# Side-chain replacements in a minibinder for a UPF0251 family protein

Target sequence: MAGKKKFRNCRLVNNEVIFKPLDIPFKDLEIINIDIDEFEAIRLSDYEGKNQIETGESMKVSRGTVQRLLASGRKKIMEAFLHEKALCIKNNKEYFDELQLNTINRLSQLKEMENTFKIAFPTSDDIHIEEHFGRSEKFIIYTLSKGEVINKESILTPDHGPGVFPKLLFDNNVNIIVCDSMGPRAINFFREYNIEVLLGATGEVDLYWRGFYDNRNTSK

Starting binder sequence: SAFLKIALRLYRAYLRSPDKERRKNLAALIREAKAEYLEAKENGEDDFSPKEKEYLDSLFSMF

Backbone model:
């Protein structure tokens, strides 16, 4: 497991944000990505009024680094306005996009299969995917059969311990676990049980099944 | 591609929005992007790789 490195001290952006020109079709838009460290430098300096030394102290980087981040970030903002490009704030989880796309694709593939699958999501409030897999207080288990969700149930988690959650899901005949992130040791336990792990899932659990209920006959 | 990244960001925002009205608006934007994608495919004007088409087809099947 790679050691955790402190990248730069940057506050997280709570929402996905896109600013786009009005009259350009989505397929014709170009994206300007402002990195999270560029955004933080601009927020501290231009919105909060800190000088470059103070900004560097907050971000734990040199003043020279702040100067480069401001120059790069400011240019990107102006390019988006001057050349009618979409402006996005890019967090340091870009690899996470690929994980999320793979999860969406895999769930869509299951819709086309004749098999029955049990798919688990970690949660603590029955609504949202638990961001910290090991802290989940329950699992919601959906049964998918012939492209339709035919059952939804909840099971409480036992006391946490090595391999406990993978064994719990195995004993409940779960085929697939879908979550935000998971450590490599837990992934190995699921692999040993032949439980497929899908990562990059975020937000509300029930919304992942929207396409499986899109016609009025899903209540059958 | 930039289109795929935009579609994914809209979908992620949809999944994470607590507000019903905001989710409705996001779904409408996703359907606009879907319509553009389907039109481009029908006219043979798309530049998407096979993998990108697979992702877009999967994402848009939700809407």
């Amino acid at each position: 497991m790679a050691g955790k490195k402190k990248f730069r001290n940057c506050r997280l952006v709570n929402n996905e944000v896109i600013f786009k020109p009005l009259d350009i079709p989505f397929k014709d838009l170009e994206i300007i990505n402002i990195d999270i460290d560029e955004f933080e430098a601009i927020r501290l300096s231009d919105y909060e009024g800190k000088n470059q030394i103070e900004t560097g102290e907050s971000m734990k980087v040199s003043r020279g680094t702040v100067q480069r981040l401001l120059a790069s970030g400011r240019k990107k903002i102006m390019e988006a306005f001057l050349h009618e490009k979409a402006l996005c704030i890019k967090n340091n989880k870009e690899y996470f996009d690929e994980l999320q796309l793979n999860t969406i694709n895999r769930l869509s593939q299951l819709k086309e299969m004749e098999n029955t699958f049990k798919i688990a999501f970690p949660t603590s409030d029955d609504i949202h995917i638990e961001e910290h897999f090991g802290r989940s207080e329950k699992f919601i288990i959906y049964t998918l059969s012939k492209g339709e969700v035919i059952n939804k149930e909840s099971i409480l988690t036992p006391d946490h311990g090595p391999g406990v959650f993978p064994k719990l899901l195995f004993d409940n005949n779960v085929n697939i676990i879908v979550c935000d992130s998971m450590g490599p040791r837990a992934i190995n336990f699921f692999r040993e049980y032949n439980i497929e792990v899908l990562l990059g899932a975020t937000g509300e659990v029930d919304l992942y099944w929207r396409g499986f209920y899109d016609n009025r006959n899903t209540s059958k | 591609s930039a289109f795929l990244k935009i579609a994914l960001r809209l979908y992620r925002a949809y999944l994470r929005s607590p507000d019903k009205e905001r989710r409705k608006n996001l779904a409408a934007l996703i359907r606009e992007a879907k319509a553009e994608y389907l039109e481009a495919k029908e006219n043979g004007e798309d530049d998407f790789s096979p993998k990108e088409k697979e992702y877009l087809d999967s994402l848009f099947s939700m809407f």

The target was a predicted DNA-binding protein of the UPF0251 family from Fusobacteriaceae, possibly a single domain of it. The site included the target's Phe26 and Ile31, a loop bearing Glu16, a helical face from Asp97 to Asn105, and the stretch from Thr202 to Arg210. The 63-residue binder met it with three helices and a short tail. Nothing was measured experimentally: all structures and effects on binding were computed predictions.

## Helix 2 and its surroundings

Round 1 put leucine in place of binder Ala33 and isoleucine in place of Lys51, and the variant ranked far lower than the starting design. Ala33, in helix 2, had rested against target Phe26, while Lys51, in helix 3, had no consistent partner on the target. The variant could not be placed reliably. Leucine may have crowded Phe26, but the effects of the two replacements could not be separated.

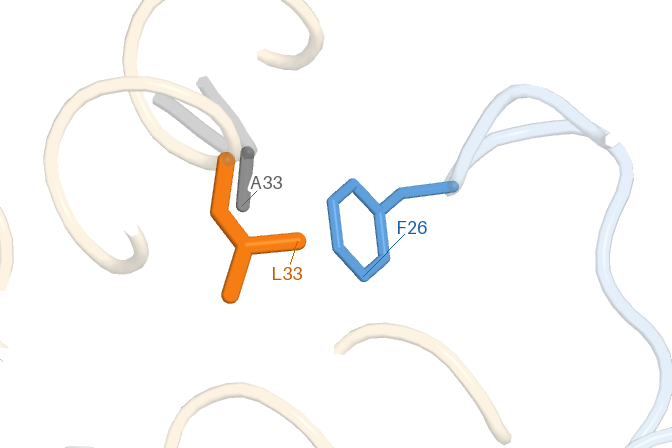
Leucine in place of binder Ala33 near target Phe26, with the old side chain gray, the new one orange and target residues blue. Dashes in these pictures mark polar contacts in a single prediction; the discussion ignores those that don't recur across predictions.

In round 2, tyrosine in place of binder Arg23 gave a much poorer predicted binder. This helix 2 arginine had formed a salt bridge with target Glu204 and lain against Leu207. With tyrosine, the binding arrangement became uncertain. A neutral, rigid ring probably could not reproduce arginine's combination of reach and positive charge.

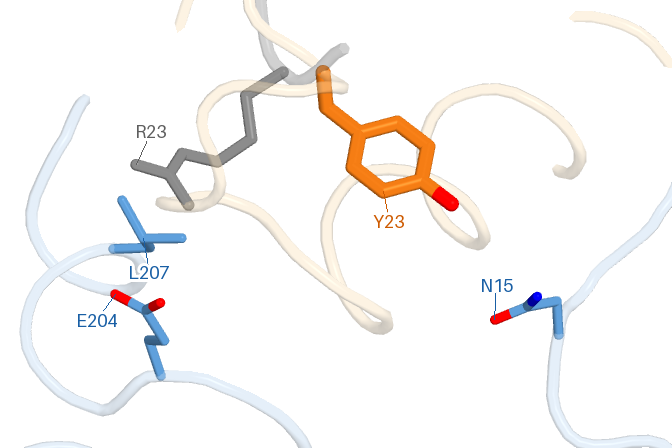
Tyrosine in place of binder Arg23, overlaid on the earlier design's pose, with target Asn15, Glu204 and Leu207.

## The tail and helix 1

Glutamate in place of binder Met62, in round 3, left predicted binding about the same. The new tail residue kept the backbone hydrogen bond to target Arg210, added close contact with it, paired with Lys111 and hydrogen-bonded to the Gly211 backbone. Elsewhere, binder Arg9 exchanged its salt bridge with target Glu16 for a hydrogen bond to the Asn15 backbone. The extra polar contacts brought no net benefit, and the replacement was not kept.

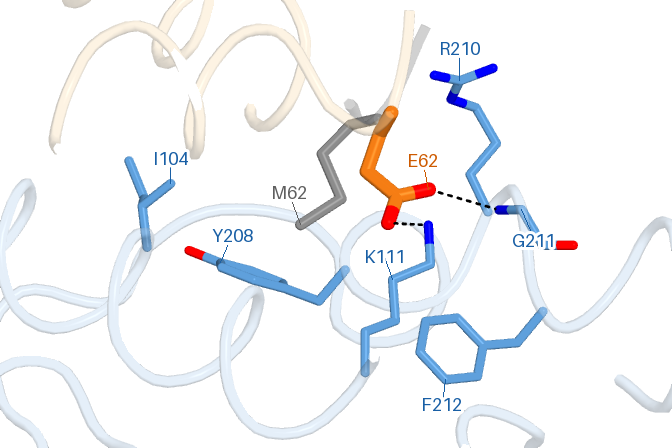
Glutamate in place of binder Met62, with target Lys111, Arg210 and Gly211.

Round 4 introduced lysine in place of both binder Arg9 and Arg12, which was predicted to diminish binding. Both helix 1 arginines had formed salt bridges with target Glu16. Arg9 had also reached target Cys88 and the Ile89 backbone, while Arg12 had paired with Asp97 and hydrogen-bonded to Gln100. No dependable complex emerged. Lysine preserves charge but lacks the broad guanidinium group that can engage several partners, which may have mattered at either position or both.

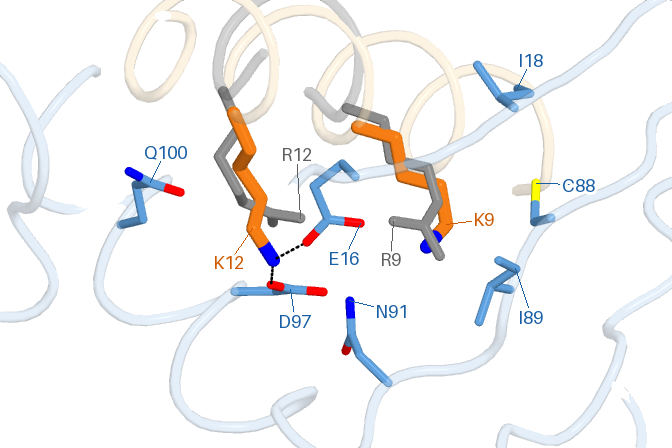
Lysine in place of binder Arg9 and Arg12, with target Glu16, Cys88, Ile89, Asp97 and Gln100.

With threonine in place of binder Leu4, the round 5 variant was predicted to bind worse. Leucine had made a hydrophobic contact from helix 1 to target Leu101, and the variant's position on the target was unclear. Threonine is shorter, more polar and less suited to a helix, so it plausibly covered that leucine less well.

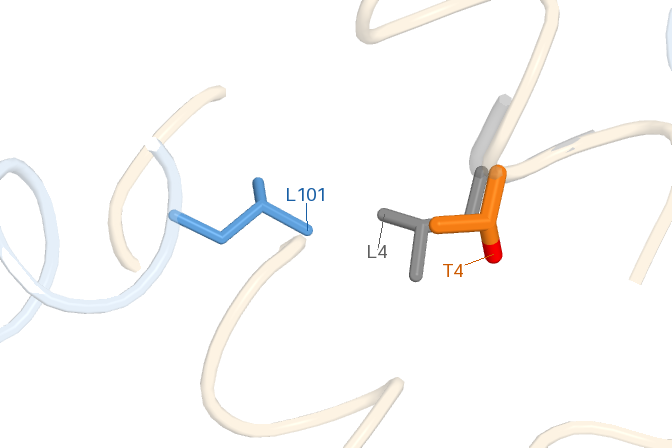
Threonine in place of binder Leu4, beside target Leu101.

## Helix 3 against the target helix

Round 6 placed alanine at binder Ser58 and was expected to enhance affinity. Serine had touched target Ile104 and Asn105 and hydrogen-bonded to the latter. Alanine stayed against both without that bond, and binder Arg9 lost its salt bridge with target Glu16. The gain may have come from alanine's preference for helices and a better nonpolar match to Ile104. This variant became the running best.

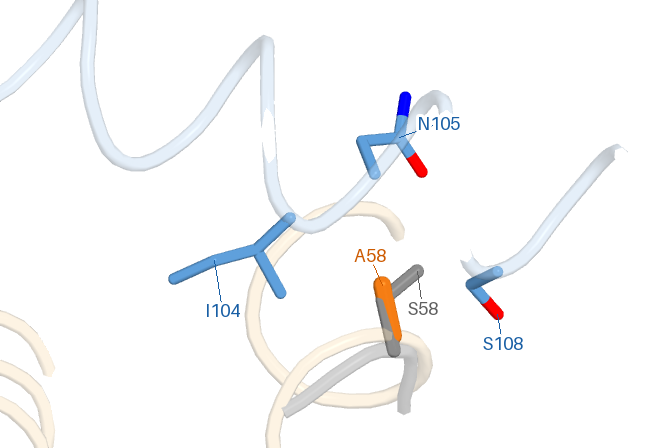
Alanine in place of binder Ser58, with target Ile104, Asn105 and Ser108.

In round 7, glutamine in place of binder Tyr55 ranked far below the running best. Tyrosine had lain across target Leu101 and Asn105 while hydrogen-bonding to Asn102. The variant had no well-defined placement. Glutamine can also form hydrogen bonds, so the loss of the broad aromatic surface was a likely cause.

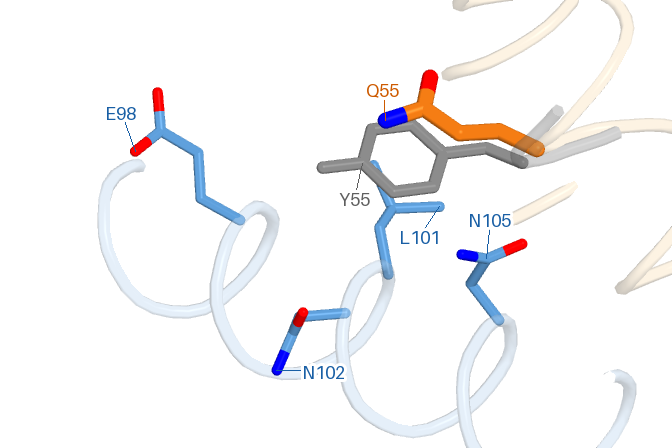
Glutamine in place of binder Tyr55, with target Leu101, Asn102 and Asn105.

## The chain ends and the Leu101 patch

Serine in place of binder Ala2, together with alanine in place of Met62, yielded a better predicted binder in round 8. Position 2 touched target Ile31 before and after. In the running best, Met62 had leaned on target Phe212, whereas alanine sat against Arg210 and hydrogen-bonded to it through the backbone. A smaller residue may have let the tail settle, but neither replacement was tested alone. Both were carried forward.

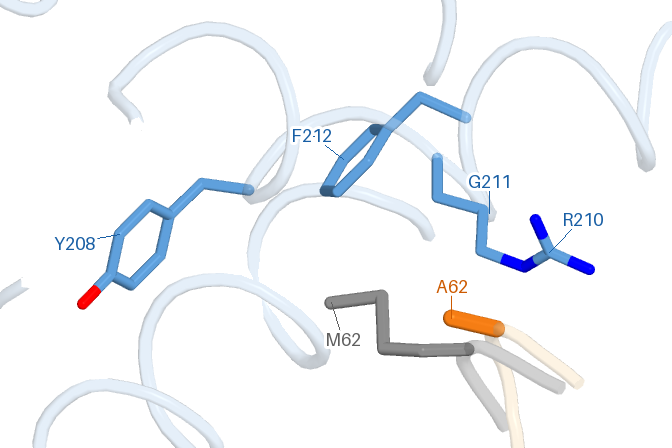
Alanine in place of binder Met62, with target Tyr208, Arg210, Gly211 and Phe212.

Round 9, with methionine in place of binder Lys5, was predicted to boost binding. In the running best, this helix 1 lysine had formed a salt bridge with target Glu94; methionine instead lay against Asp97. Binder Ala13 also came into contact with target Glu16, and binder Glu54 gained a hydrogen bond to target Gln109. An exposed salt bridge often contributes little, and closer seating of the binder may have outweighed its loss. Met5 joined the running best.

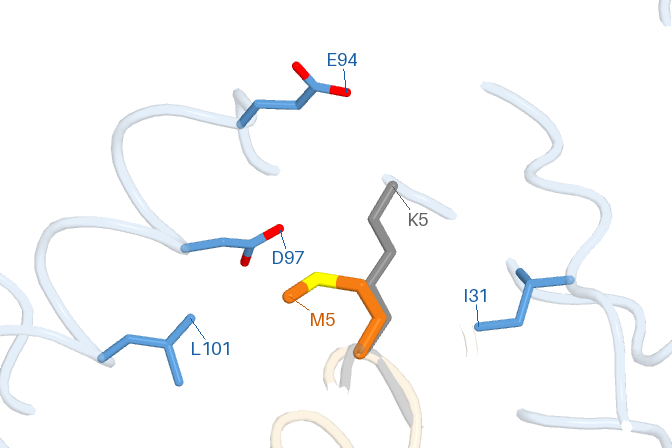
Methionine in place of binder Lys5, with target Ile31, Glu94, Asp97 and Leu101.

Methionine in place of binder Leu4 ranked lower in round 10. It still touched target Leu101, and new contacts appeared between binder Leu8 and target Gln100 and between binder Arg12 and target Thr202. The contacts therefore did not explain the decline. Taken with the threonine result, it suggested that leucine's particular size and branched shape suited this position.

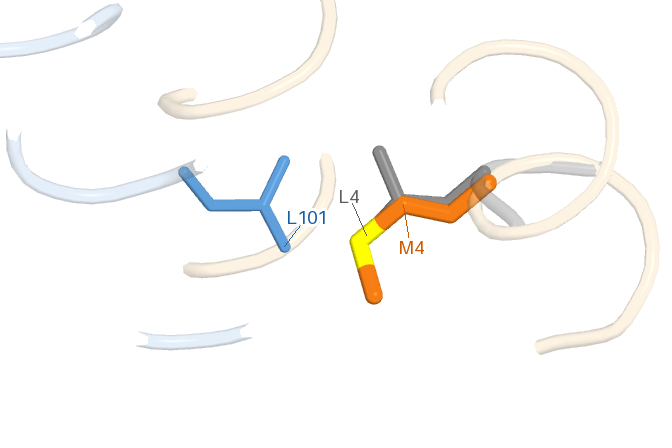
Methionine in place of binder Leu4, beside target Leu101.

In round 11, methionine in place of binder Leu59 made no appreciable difference to predicted binding. From helix 3, leucine had only grazed target Ile104, whereas methionine reached both Ile104 and Leu101. Binder Arg12 meanwhile lost its close fit against target Gln100. These changes may have offset each other, and Leu59 was retained.

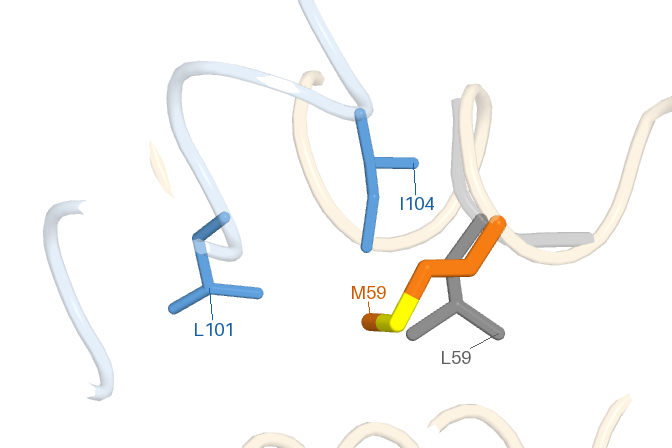
Methionine in place of binder Leu59, with target Leu101 and Ile104.

Round 12 combined glutamate in place of binder Phe3 with phenylalanine in place of Leu59, and was predicted to bind far worse. Phe3, in helix 1, had nestled against target Phe26 and Lys27, while Leu59 had scarcely reached Ile104. The complex could no longer be modelled with confidence. A charge beside Phe26 or a bulky ring at position 59 could each have been disruptive, and the round did not distinguish them.

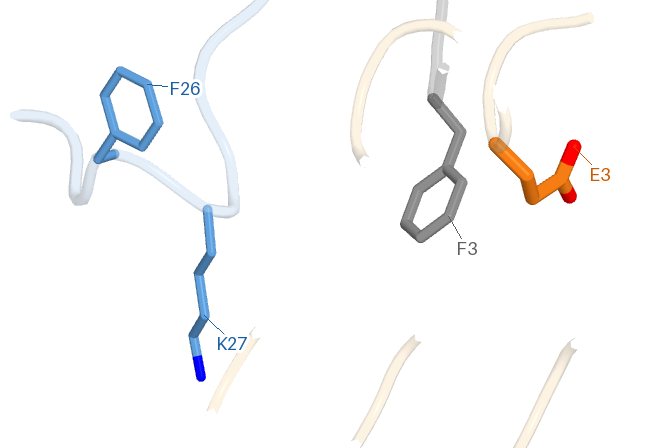
Glutamate in place of binder Phe3, with target Phe26 and Lys27.

## Around target Phe26, Glu16 and Asn105

Lysine in place of binder Leu29, in round 13, was expected to reduce affinity. Both side chains only brushed target Phe26, though binder Glu54 lost its hydrogen bond to target Gln109. The local contacts offered little explanation. Leucine may have helped hold helix 2 within the binder's own fold.

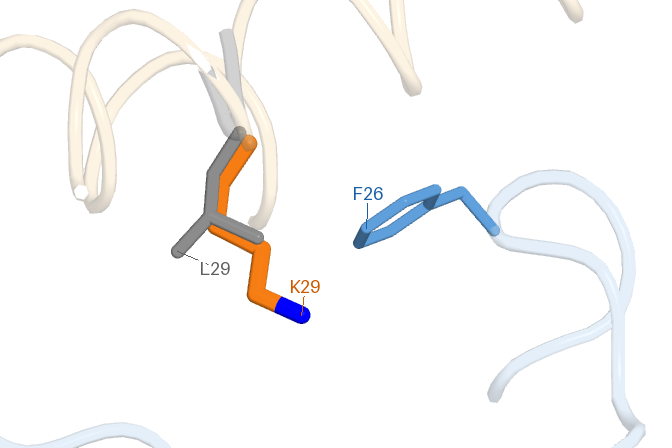
Lysine in place of binder Leu29, near target Phe26.

The round 14 variant, with lysine in place of binder Arg16, ranked about level with the running best. At the end of helix 1, arginine had paired with target Glu16 and rested on Thr202. Lysine made only glancing contact with target Thr202 and Gly203. That salt bridge appeared dispensable, perhaps because binder Arg12 also engaged Glu16. Arg16 nevertheless stayed.

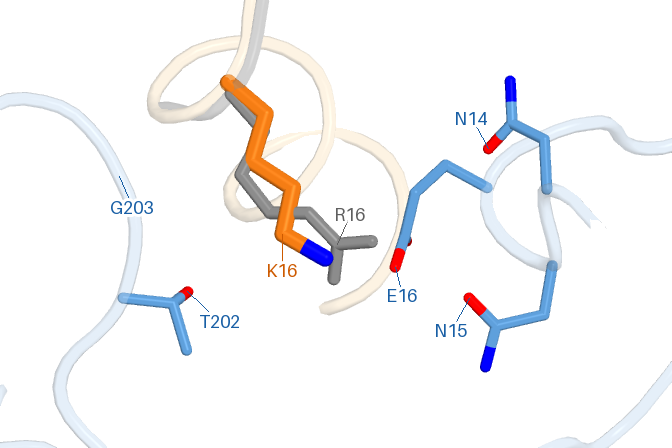
Lysine in place of binder Arg16, with target Glu16, Thr202 and Gly203.

In round 15, serine in place of binder Glu36 produced a poorer predicted binder. This helix 2 glutamate had lain along target Pro25 and Phe26 and hydrogen-bonded to the backbone of Phe26 and Lys27. Serine kept only the bond to Lys27. It was probably too short to cover this surface while engaging the exposed backbone.

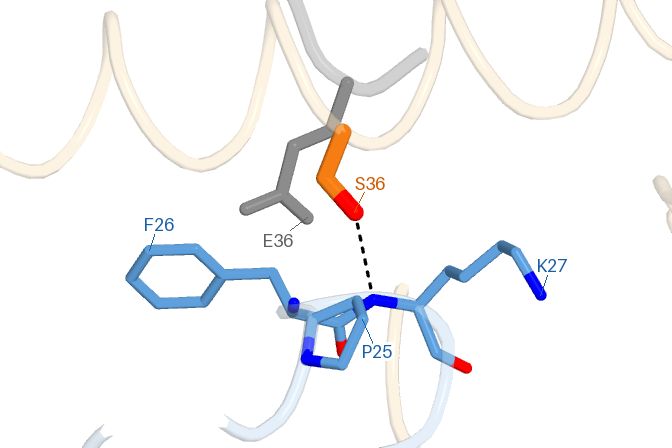
Serine in place of binder Glu36, with target Pro25, Phe26 and Lys27.

Round 16 put methionine in place of binder Ala13 and aspartate in place of Glu54, a pair predicted to diminish binding sharply. Ala13 had touched target Glu16, and methionine extended that contact to Ile18. Glu54 had sat against target Asn105 and hydrogen-bonded to it and to Gln109, while the shorter aspartate hardly reached Asn105. Those lost bonds were a plausible cause, although strain from the larger residue at position 13 could not be excluded.

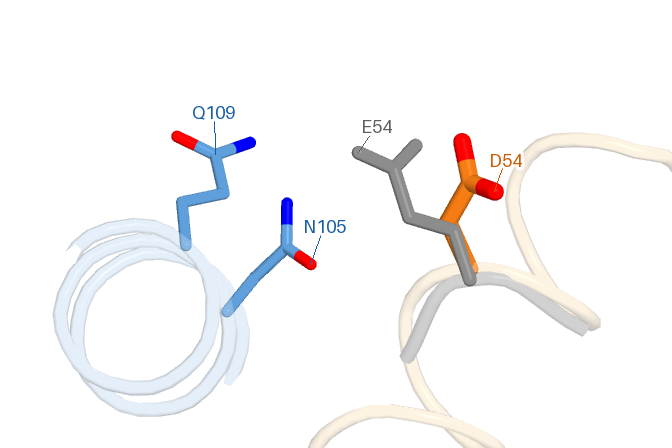
Aspartate in place of binder Glu54, with target Asn105 and Gln109.

## The whole interface

The best design overall came from round 9 and carried Ser2, Met5, Ala58 and Ala62. It ranked far higher than the starting design, and its interface was modelled with confidence.

Final binder sequence: SSFLMIALRLYRAYLRSPDKERRKNLAALIREAKAEYLEAKENGEDDFSPKEKEYLDALFSAF

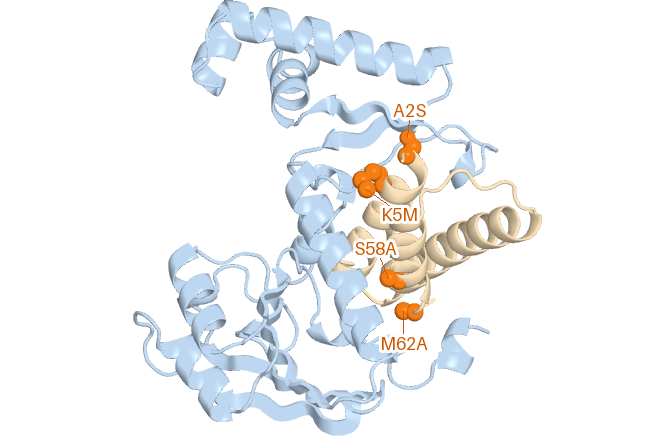
The final complex, with the target pale blue, the binder pale orange and side chains that differ from the start as orange spheres.

The predictions favored shape-matched, largely nonpolar cover for the target helix: binder Leu4 and Tyr55 against target Leu101, alanine at 58 against Ile104 and Asn105, and methionine at 5 beside Asp97. Around target Phe26, they favored a long glutamate at binder position 36 to reach the backbone and leucine at 29. Binder Phe3 and Ala33 also lined this patch, though they were changed only alongside other residues.

Among the polar contacts, the clearest predicted need was arginine at binder position 23, facing target Glu204. Paired replacements gave more tentative support to binder Arg9 and Arg12 near target Glu16 and Asp97, to Glu54 reaching target Asn105 and Gln109, and to Ser2 with Ala62 at the chain ends. Binder position 16 tolerated lysine, 59 tolerated methionine and 62 tolerated glutamate.

The predictions argued against removing the ring at binder position 55, shortening 36, adding charge at 29, or exchanging Leu4 even for hydrophobic methionine. They also cautioned against pursuing contacts for their own sake, since added bonds did not always help and some higher-ranking designs had given up a hydrogen bond or salt bridge.